# Antibody Contacts on a Bacterial Single-Stranded DNA-Binding Protein

The surface this antibody covers is a patch of strands, loops and a short stretch of helix. Lysines make much of it positive, a few acids interrupt that charge, and leucine, isoleucine and proline offer oily spots between polar asparagines and glutamines. The target is the single-stranded DNA-binding protein from Erysipelotrichaceae, and the binder is an antibody Fv with a heavy and a light chain. Every structure here is computed, and every reported effect on binding comes from a calculated interface score, not an experiment.

Target sequence: MINYMMLEGRLINDPQPIKLEKNLKLQFQLEFNYFGNKTGVINCSVWNEKAKELTYLEKGMKIVAAGSLVPLEWDNKKTGLKSHGHEFRITDARKID

Starting antibody, heavy then light: VH: QVQLVQSGAEVKKPGSSVKVSCKASGGSLDDFAISWVRQAPGQGLEWMGWIWPYFDFANYAQKFQGRVIITADESSNTAYMELNSLKSEDTAVYYCAKVAEGEVSEEYAILLFLLDIWGQGTMVTVSS VL: DIVLTQTPLSLPVSLGDQASISCRSSQSLLGSNGDNFLHWYLQKPGQSPKLLIYKASNRASGVPDRFSGSGSGTDFTLKISRVEAEDLGVYFCSQAMNIRSITFGAGTKLELK

Predicted starting complex, target first:
């Protein structure tokens, strides 16, 4: 079963390092284009050794990234119900100049 | 409560190196990051870098990149800051400080880069 | 780099006065989660800095309620409702929006007239 995604996008915020038990997570958001001139935003994560490698990233940089989709759930305080989304778990990325 | 105790004052010549220690007690370096900040006489505070010892993960201010090495030894519960190629403008008090962790009960756990516990400071004097 | 500008640089007071210290940032310190990543430290004479206020308005443990922080985005204020002798020293604001560029304001010295 295939779970693979590749996006070219621009960081809209600086990466935030997060400690999750025994794991280091680097979290940021990418803005990407669809339908030519429309844009979307996706939550991204990078883990552990790859997170250390990508700490040079900062807001405004363009990258091409490859990885997989990971489902997210959280409690929606407005509705009291579970909310659902996705996170792009990046395993490879390169800065575009 | 975590406490940080630093090594004693040092007098150094230009071109040499200094290594300041920061020993933690009341908590383990496995559990938090350490930041290093200096203050030249009569001046403000200047951030140098930080280390997350559990991950062996360090970041340095651009001004100090290539001159500063921040390390930790979990077995002795001690962090270190080494500054190379010393110049007279490096004369300062050097502080280590504990980086506070974000609230775990929030929907997002974020490492906050605020400094909640500080060492007593180490005066480093660089003179001919 | 994000520049923090503190005013005034020196604030002479009498005990019991209200004091107000400003910190202006060259860029917004408002994070995506709604928190402002602006912190205040107090360095008393001959001592290390100590955390006073975090995330603009939250008092650190053991900080008296005469200290209050306010502001959002680029403009932040620290107020002391009634200055006591133990409040004298240098107040620094600090930001940490970028993990590679953590900066401090130049400091505001709160001192007796």

Residues are numbered sequentially along each chain. The starting antibody is the first parent sequence, and the model cannot place it reliably on the target, so its contacts are unknown.

## Heavy Y54E + F57A

What happens when two aromatic residues in the heavy chain's CDR-H2 loop change, Y54 to an acid and F57 to a small alanine? What the old side chains touch is unknown. The variant scores below the parent sequence, which stays. Its placement is no more reliable, so the contacts give no reason; losing two aromatic rings is one possibility.

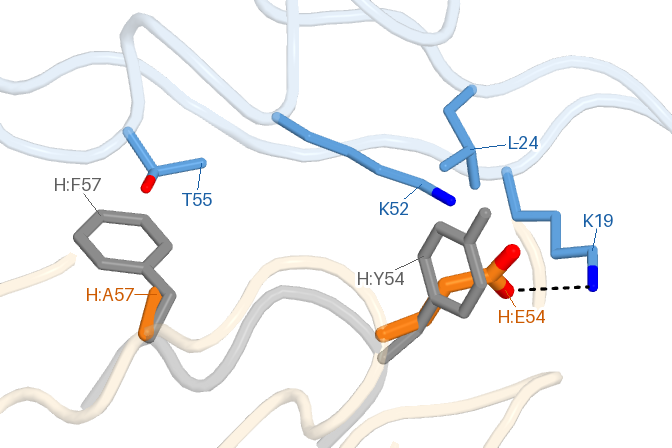
Heavy Y54E + F57A near target K19, L24, K52 and T55, with old side chains gray, new ones orange and target residues blue, the old binder laid onto the new pose. Only one of the repeated predictions is pictured each time, with dashes for its possible hydrogen bonds; the text goes by what most predictions agree on, which may be fewer bonds.

## Heavy F55V + F57T

Can CDR-H2 manage with smaller side chains, valine at F55 and threonine at F57? The parent's contacts are still unknown here. This variant is expected to be a weaker binder, and the parent sequence is kept. Both mutations remove an aromatic ring, which may matter, but no dependable pose shows how.

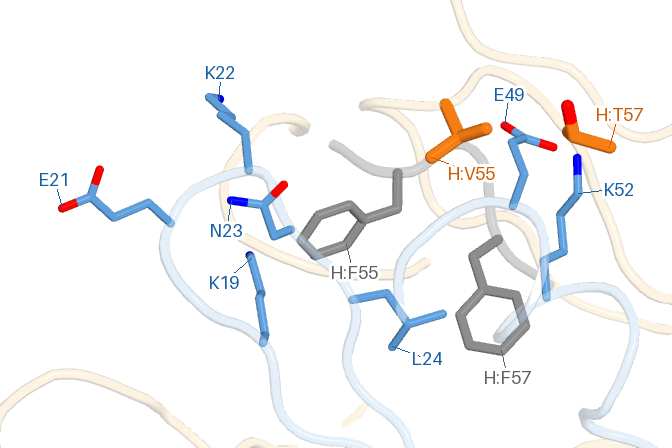
Heavy F55V + F57T near target K19, E21, K22, N23, L24, E49 and K52.

## Heavy Y108W + A109K

In CDR-H3, how does the score respond when Y108 becomes a larger aromatic and A109 a long, positive lysine? Neither old residue has a known contact. The variant scores level with the parent sequence, which is retained. The two effects could be small or could cancel; without a trustworthy pose, nothing separates them.

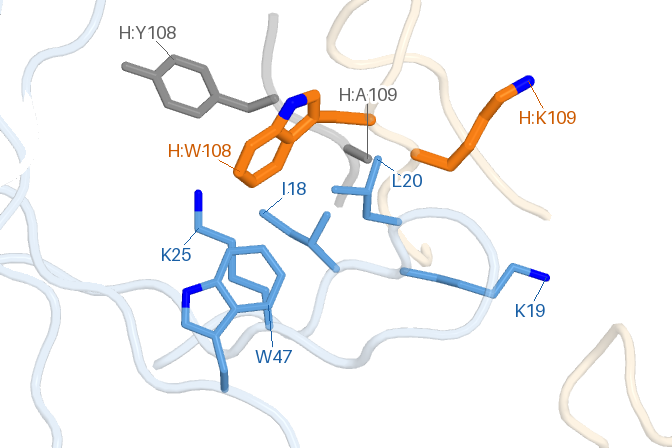
Heavy Y108W + A109K near target I18, K19, L20, K25 and W47, the old binder laid onto the new pose.

## Heavy W52E + D56S

Back in CDR-H2, what if W52 becomes glutamate while D56 gives up its charge to become serine? Again, the starting contacts are unresolved. The calculation disfavors the pair, so the parent sequence stands. Replacing a broad aromatic with a charged side chain may cost oily contact, though the model cannot confirm it.

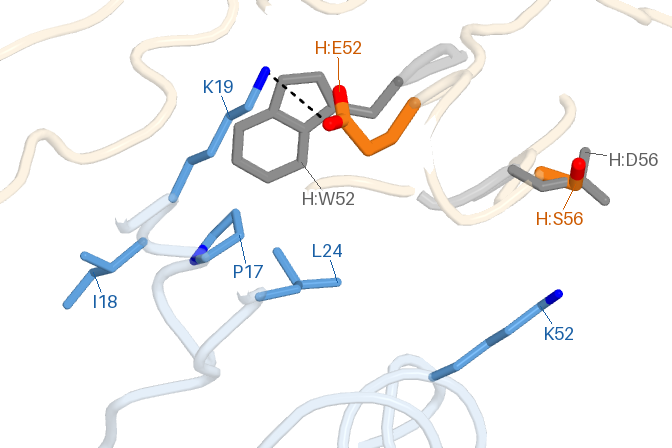
Heavy W52E + D56S near target P17, I18, K19, L24 and K52.

## Heavy E107K + I110R

What does CDR-H3 do with two new positive charges, E107 turned to lysine and I110 to arginine? The old residues' contacts are unknown. The variant is favored by the calculation and becomes the parent sequence. Now the pose is dependable: K107 rests against target E21, forms a salt bridge with it, and shares a backbone-to-backbone hydrogen bond. R110 lies against I18. Opposite charges at K107 and E21 probably help, but the mutations are not tested apart.

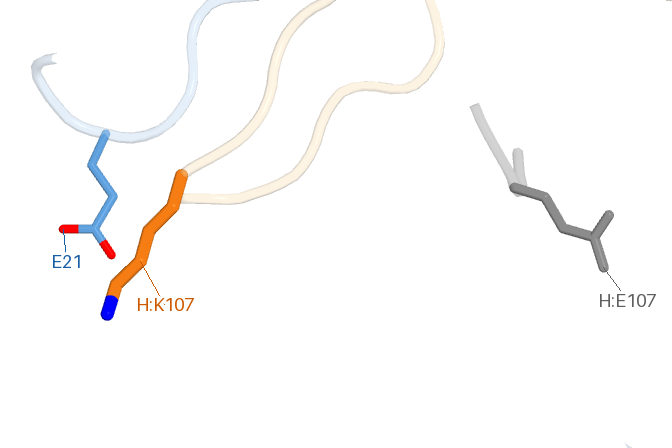
Heavy E107K near target E21, the old binder laid onto the new pose.

## Heavy F57S + R110K

How much depends on F57, which nestles against target L24, K52 and T55, and on R110, which touches I18? Here F57 becomes serine and R110 becomes lysine. The variant scores far below the parent sequence, which remains. Its own contacts cannot be read. Serine is small and polar, so lost oily contact at F57 is a plausible cause; lysine at least keeps the positive charge.

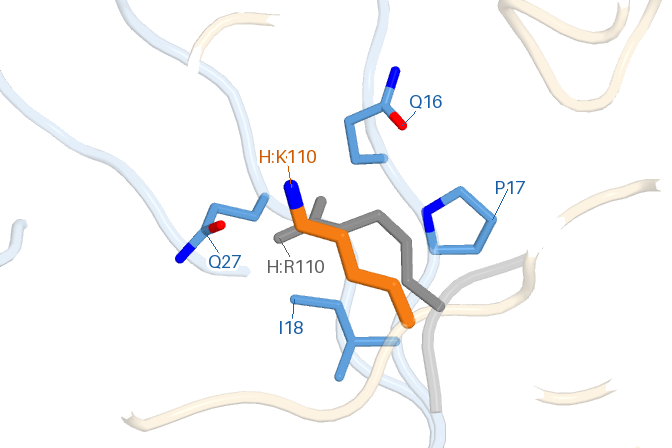
Heavy R110K near target Q16, P17, I18 and Q27.

## Heavy F57L + Light I99N + R100W

Would three swaps across both chains be tolerated? Heavy F57 meets L24, K52 and T55. In the light chain's CDR-L3, I99 sits against P17 and T55, while R100 touches T55, Y56 and E58, with a side-chain hydrogen bond to the backbone of Y56 and a salt bridge to E58. The variant is expected to be a weaker binder, and the parent sequence holds. No reliable contacts replace the old ones. Tryptophan cannot supply arginine's charge opposite E58, one likely cost among three changes.

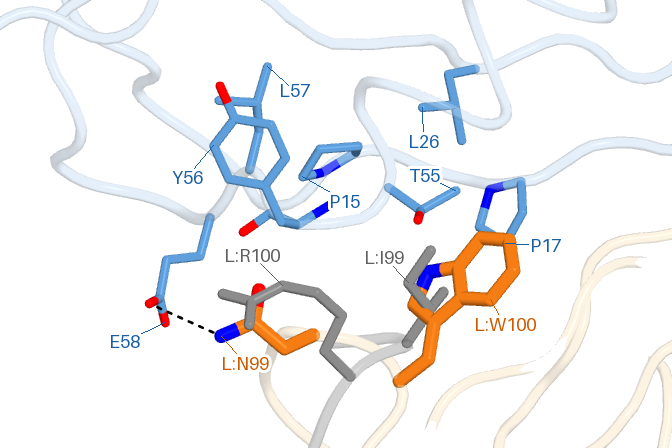
Light I99N + R100W near target P15, P17, L26, T55, Y56, L57 and E58.

## Heavy Y54E + D56R + F57M

Can CDR-H2 be rebuilt at three positions? Y54 lies along target K19 and K22, F57 fills its place by L24, K52 and T55, and D56 hydrogen-bonds to K52 through its own backbone, not its side chain. The variant scores below the parent sequence, which is kept. Its pose is unreliable. Glutamate might seem suited to nearby lysines, yet any charge gain does not rescue the set; arginine at 56 adds positive charge near K52, which may be unhelpful.

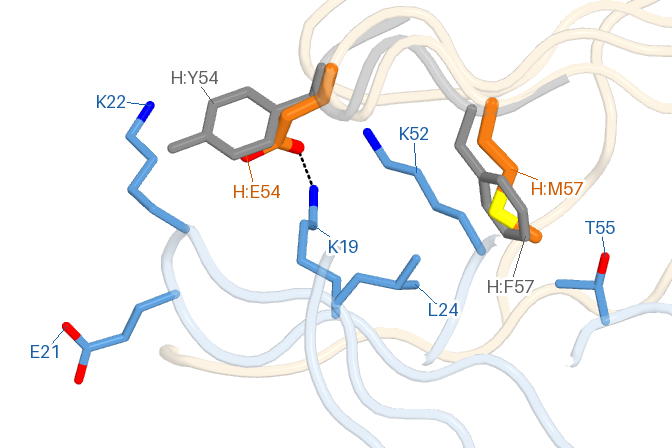
Heavy Y54E + F57M near target K19, E21, K22, L24, K52 and T55.

## Heavy F55W + K107N

Does a bigger ring at F55 work alongside a neutral asparagine at K107? F55 contacts K19, N23 and L24, and its backbone hydrogen-bonds to K52. K107 holds the E21 salt bridge. The calculation disfavors this variant, and the parent sequence continues. The new contacts are not resolved. Asparagine has no charge to pair with E21, a likely loss, but F55W could also contribute.

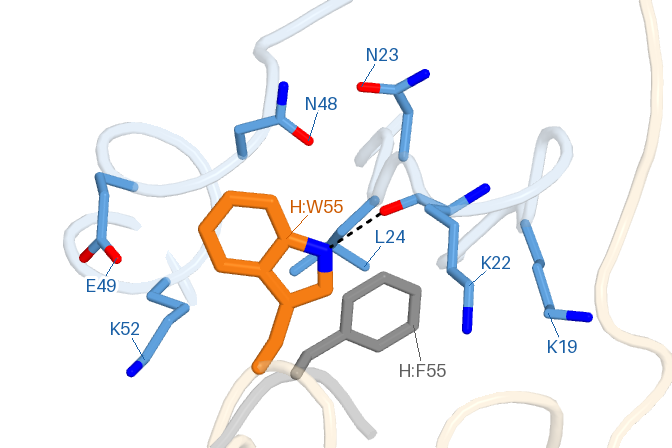
Heavy F55W near target K19, K22, N23, L24, N48, E49 and K52.

## Heavy R110K + Light G31Y

What if R110, lying against I18, becomes lysine while G31 in CDR-L1, which has no steady contact, gains a tyrosine side chain? This variant scores above the parent sequence and replaces it. K110 keeps the I18 contact. Y31 reaches N13 and Q16, hydrogen-bonds to N13, and its side chain bonds to the backbone of D14. Nearby, light N98 trades contact with D14 for a hydrogen bond to E58. The new contacts at Y31 suggest a reason, though the pair is not split.

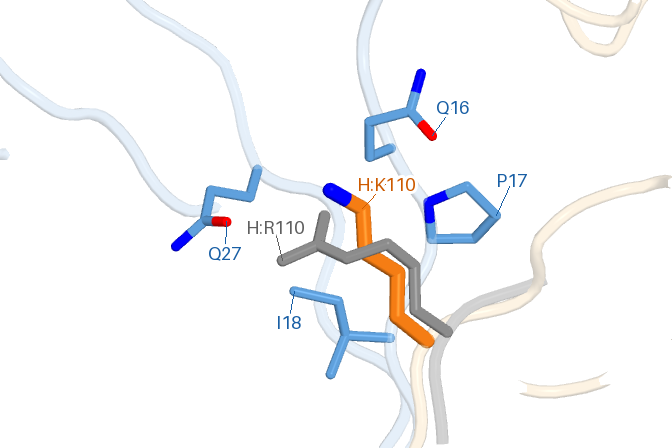
Heavy R110K near target Q16, P17, I18 and Q27.

## Heavy Y54N + F57N + Y108M

Can three aromatics go at once? Y54 covers K19 and K22, F57 meets L24, K52 and T55, and Y108 sits against I18; they become asparagine, asparagine and methionine. The variant scores far below the parent sequence, which stays. No dependable contacts emerge. Loss of aromatic surface fits the result, but the blame cannot be divided.

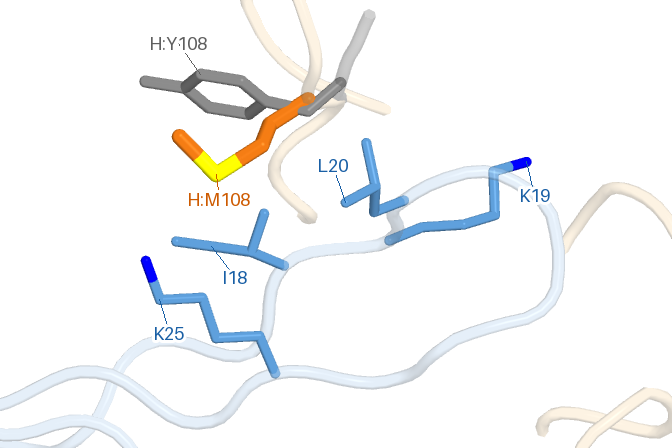
Heavy Y108M near target I18, K19, L20 and K25.

## Heavy F113L

Is an aromatic ring needed at F113, a CDR-H3 residue that touches target P17? Leucine, tested alone, scores about even with the parent sequence, which is retained. L113 loses steady contact, while heavy L111 gains a backbone-to-backbone hydrogen bond with P17 and light N98 gains one to D14. Those gains may offset the loss.

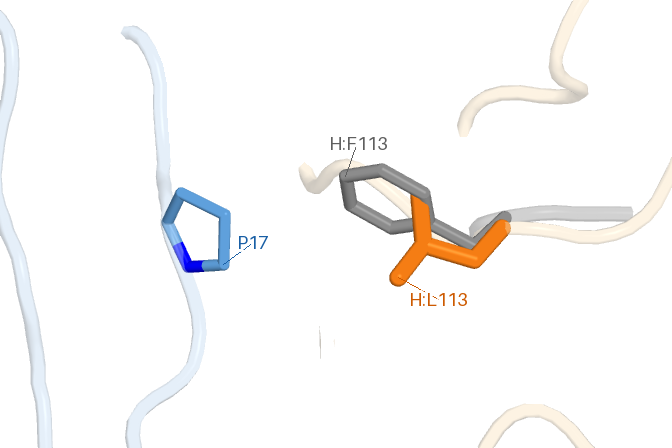
Heavy F113L near target P17.

## Heavy A109I

What does a larger oily side chain do at A109, whose backbone already shares a hydrogen bond with that of K19? Tested alone, isoleucine is favored by the calculation, and this variant becomes the parent sequence. The backbone bond remains, and I109 also lies against K19. Added contact surface is the likely reason.

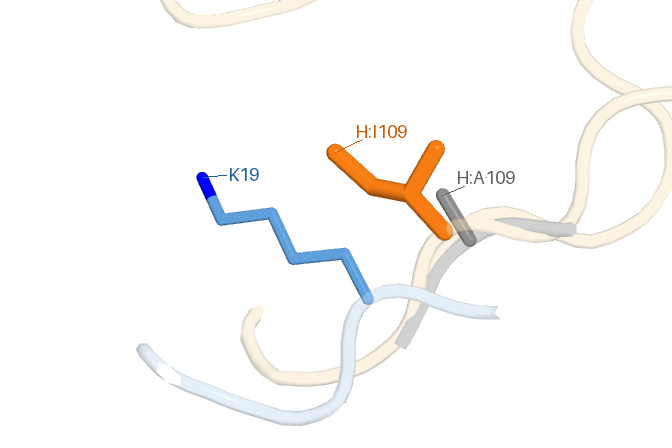
Heavy A109I near target K19.

## Heavy F57I + K110Y + Light Y31D

Which contacts survive when F57 becomes isoleucine, K110 tyrosine and light Y31 aspartate? F57 meets L24, K52 and T55; K110 meets I18; Y31 touches N13 and Q16 and bonds to D14's backbone. The variant is expected to be a weaker binder, and the parent sequence remains. I57 keeps all three neighbors, Y110 makes only faint contact with Q16, P17 and I18, and D31 has no steady contact. Heavy W52, heavy I109 and light I99 each lose a contact too, despite some gains elsewhere. Placing an acid near D14 may be part of the problem.

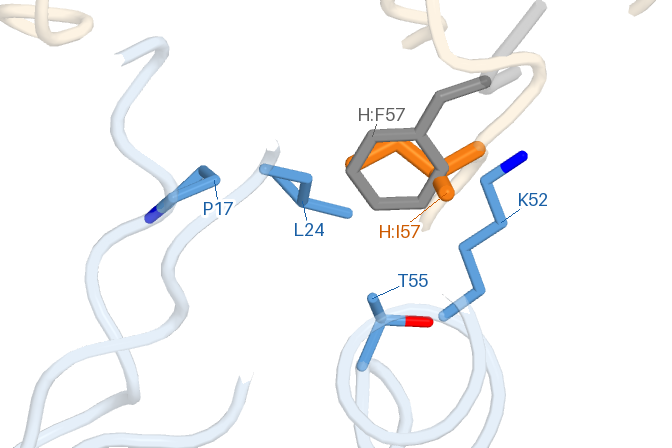
Heavy F57I near target P17, L24, K52 and T55.

## Heavy V99I + Y108E + Light S32T

What follows from isoleucine at V99, which has no steady contact, glutamate at Y108, which lies against I18 and L20, and threonine at light S32, which hydrogen-bonds to N13? The variant scores above the parent sequence and takes its place. E108 keeps both oily neighbors and adds a salt bridge to K25. T32 now touches I12 and N13 and hydrogen-bonds to N13 and Q29, while I99 still has no steady contact. The opposite charges of E108 and K25 offer a likely reason, but no mutation is isolated.

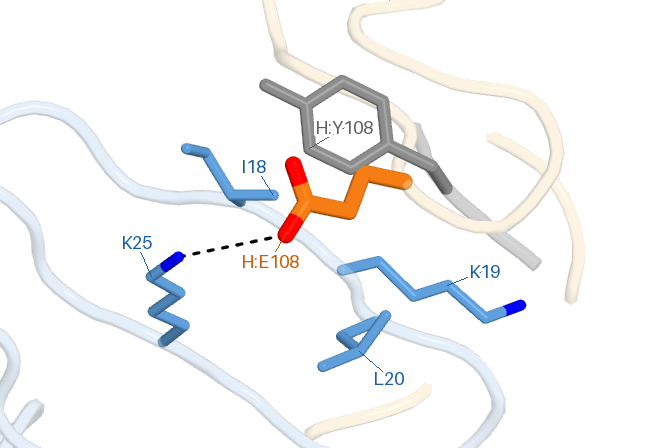
Heavy Y108E near target I18, K19, L20 and K25.

## Heavy I109A + Light Y31G

What remains if two side chains are cut back, I109 to alanine and light Y31 to glycine? I109 shares its backbone bond with K19; Y31 touches N13, D14 and Q16 and hydrogen-bonds to N13 and D14's backbone. The variant scores far below the parent sequence, which stands. A109 keeps the backbone bond, but G31 loses every steady contact, and light T32 drops its bond to Q29. New light R100 bonds to T55, Y56 and E58 do not compensate. Losing tyrosine's contacts is the clearest likely cost, though I109A may add to it.

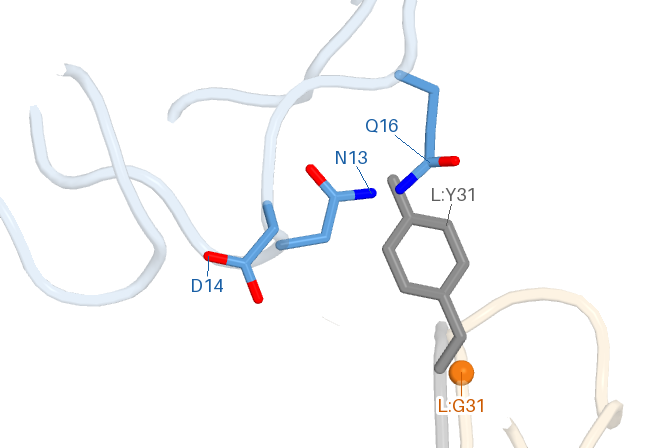
Light Y31G near target N13, D14 and Q16.

## The final antibody

The last parent sequence is the overall best, scoring far above the starting antibody. It combines heavy V99I + E107K + Y108E + A109I + I110K with light G31Y + S32T.

Final antibody, heavy then light: VH: QVQLVQSGAEVKKPGSSVKVSCKASGGSLDDFAISWVRQAPGQGLEWMGWIWPYFDFANYAQKFQGRVIITADESSNTAYMELNSLKSEDTAVYYCAKIAEGEVSEKEIKLLFLLDIWGQGTMVTVSS VL: DIVLTQTPLSLPVSLGDQASISCRSSQSLLYTNGDNFLHWYLQKPGQSPKLLIYKASNRASGVPDRFSGSGSGTDFTLKISRVEAEDLGVYFCSQAMNIRSITFGAGTKLELK

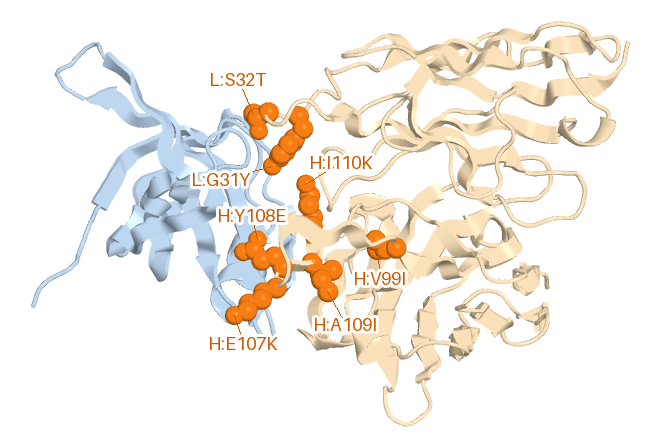
The whole final complex, with the target pale blue, the binder pale orange and the side chains that differ from the start shown as orange spheres.

## What this target wants from a binder

The predictions favor an aromatic CDR-H2. Heavy W52, Y54, F55 and F57 cover the patch from P17 to L24 and on to K52 and T55. Every variant that changes them scores lower, though always with other mutations, so no single residue's share is known. At F57, even isoleucine, which keeps the modelled contacts, appears in a disfavored set.

In CDR-H3, charge should match its neighbor: lysine at heavy 107 faces E21, and glutamate at 108 faces K25. Position 110 accepts arginine or lysine beside I18. Isoleucine at 109 has the clearest support, having been tested alone, although its side-chain contact with K19 is absent from the final pose. Position 113 tolerates phenylalanine or leucine.

On the light chain, the predictions favor tyrosine at 31 and threonine at 32 for the polar N13, D14 and Q29 region, with I99 and R100 kept near P17, T55 and Y56. Best avoided are an acid or a bare glycine at light 31, loss of positive charge at heavy 107, and the assumption that any acid near a lysine will help: Y54E appears only in variants that score lower.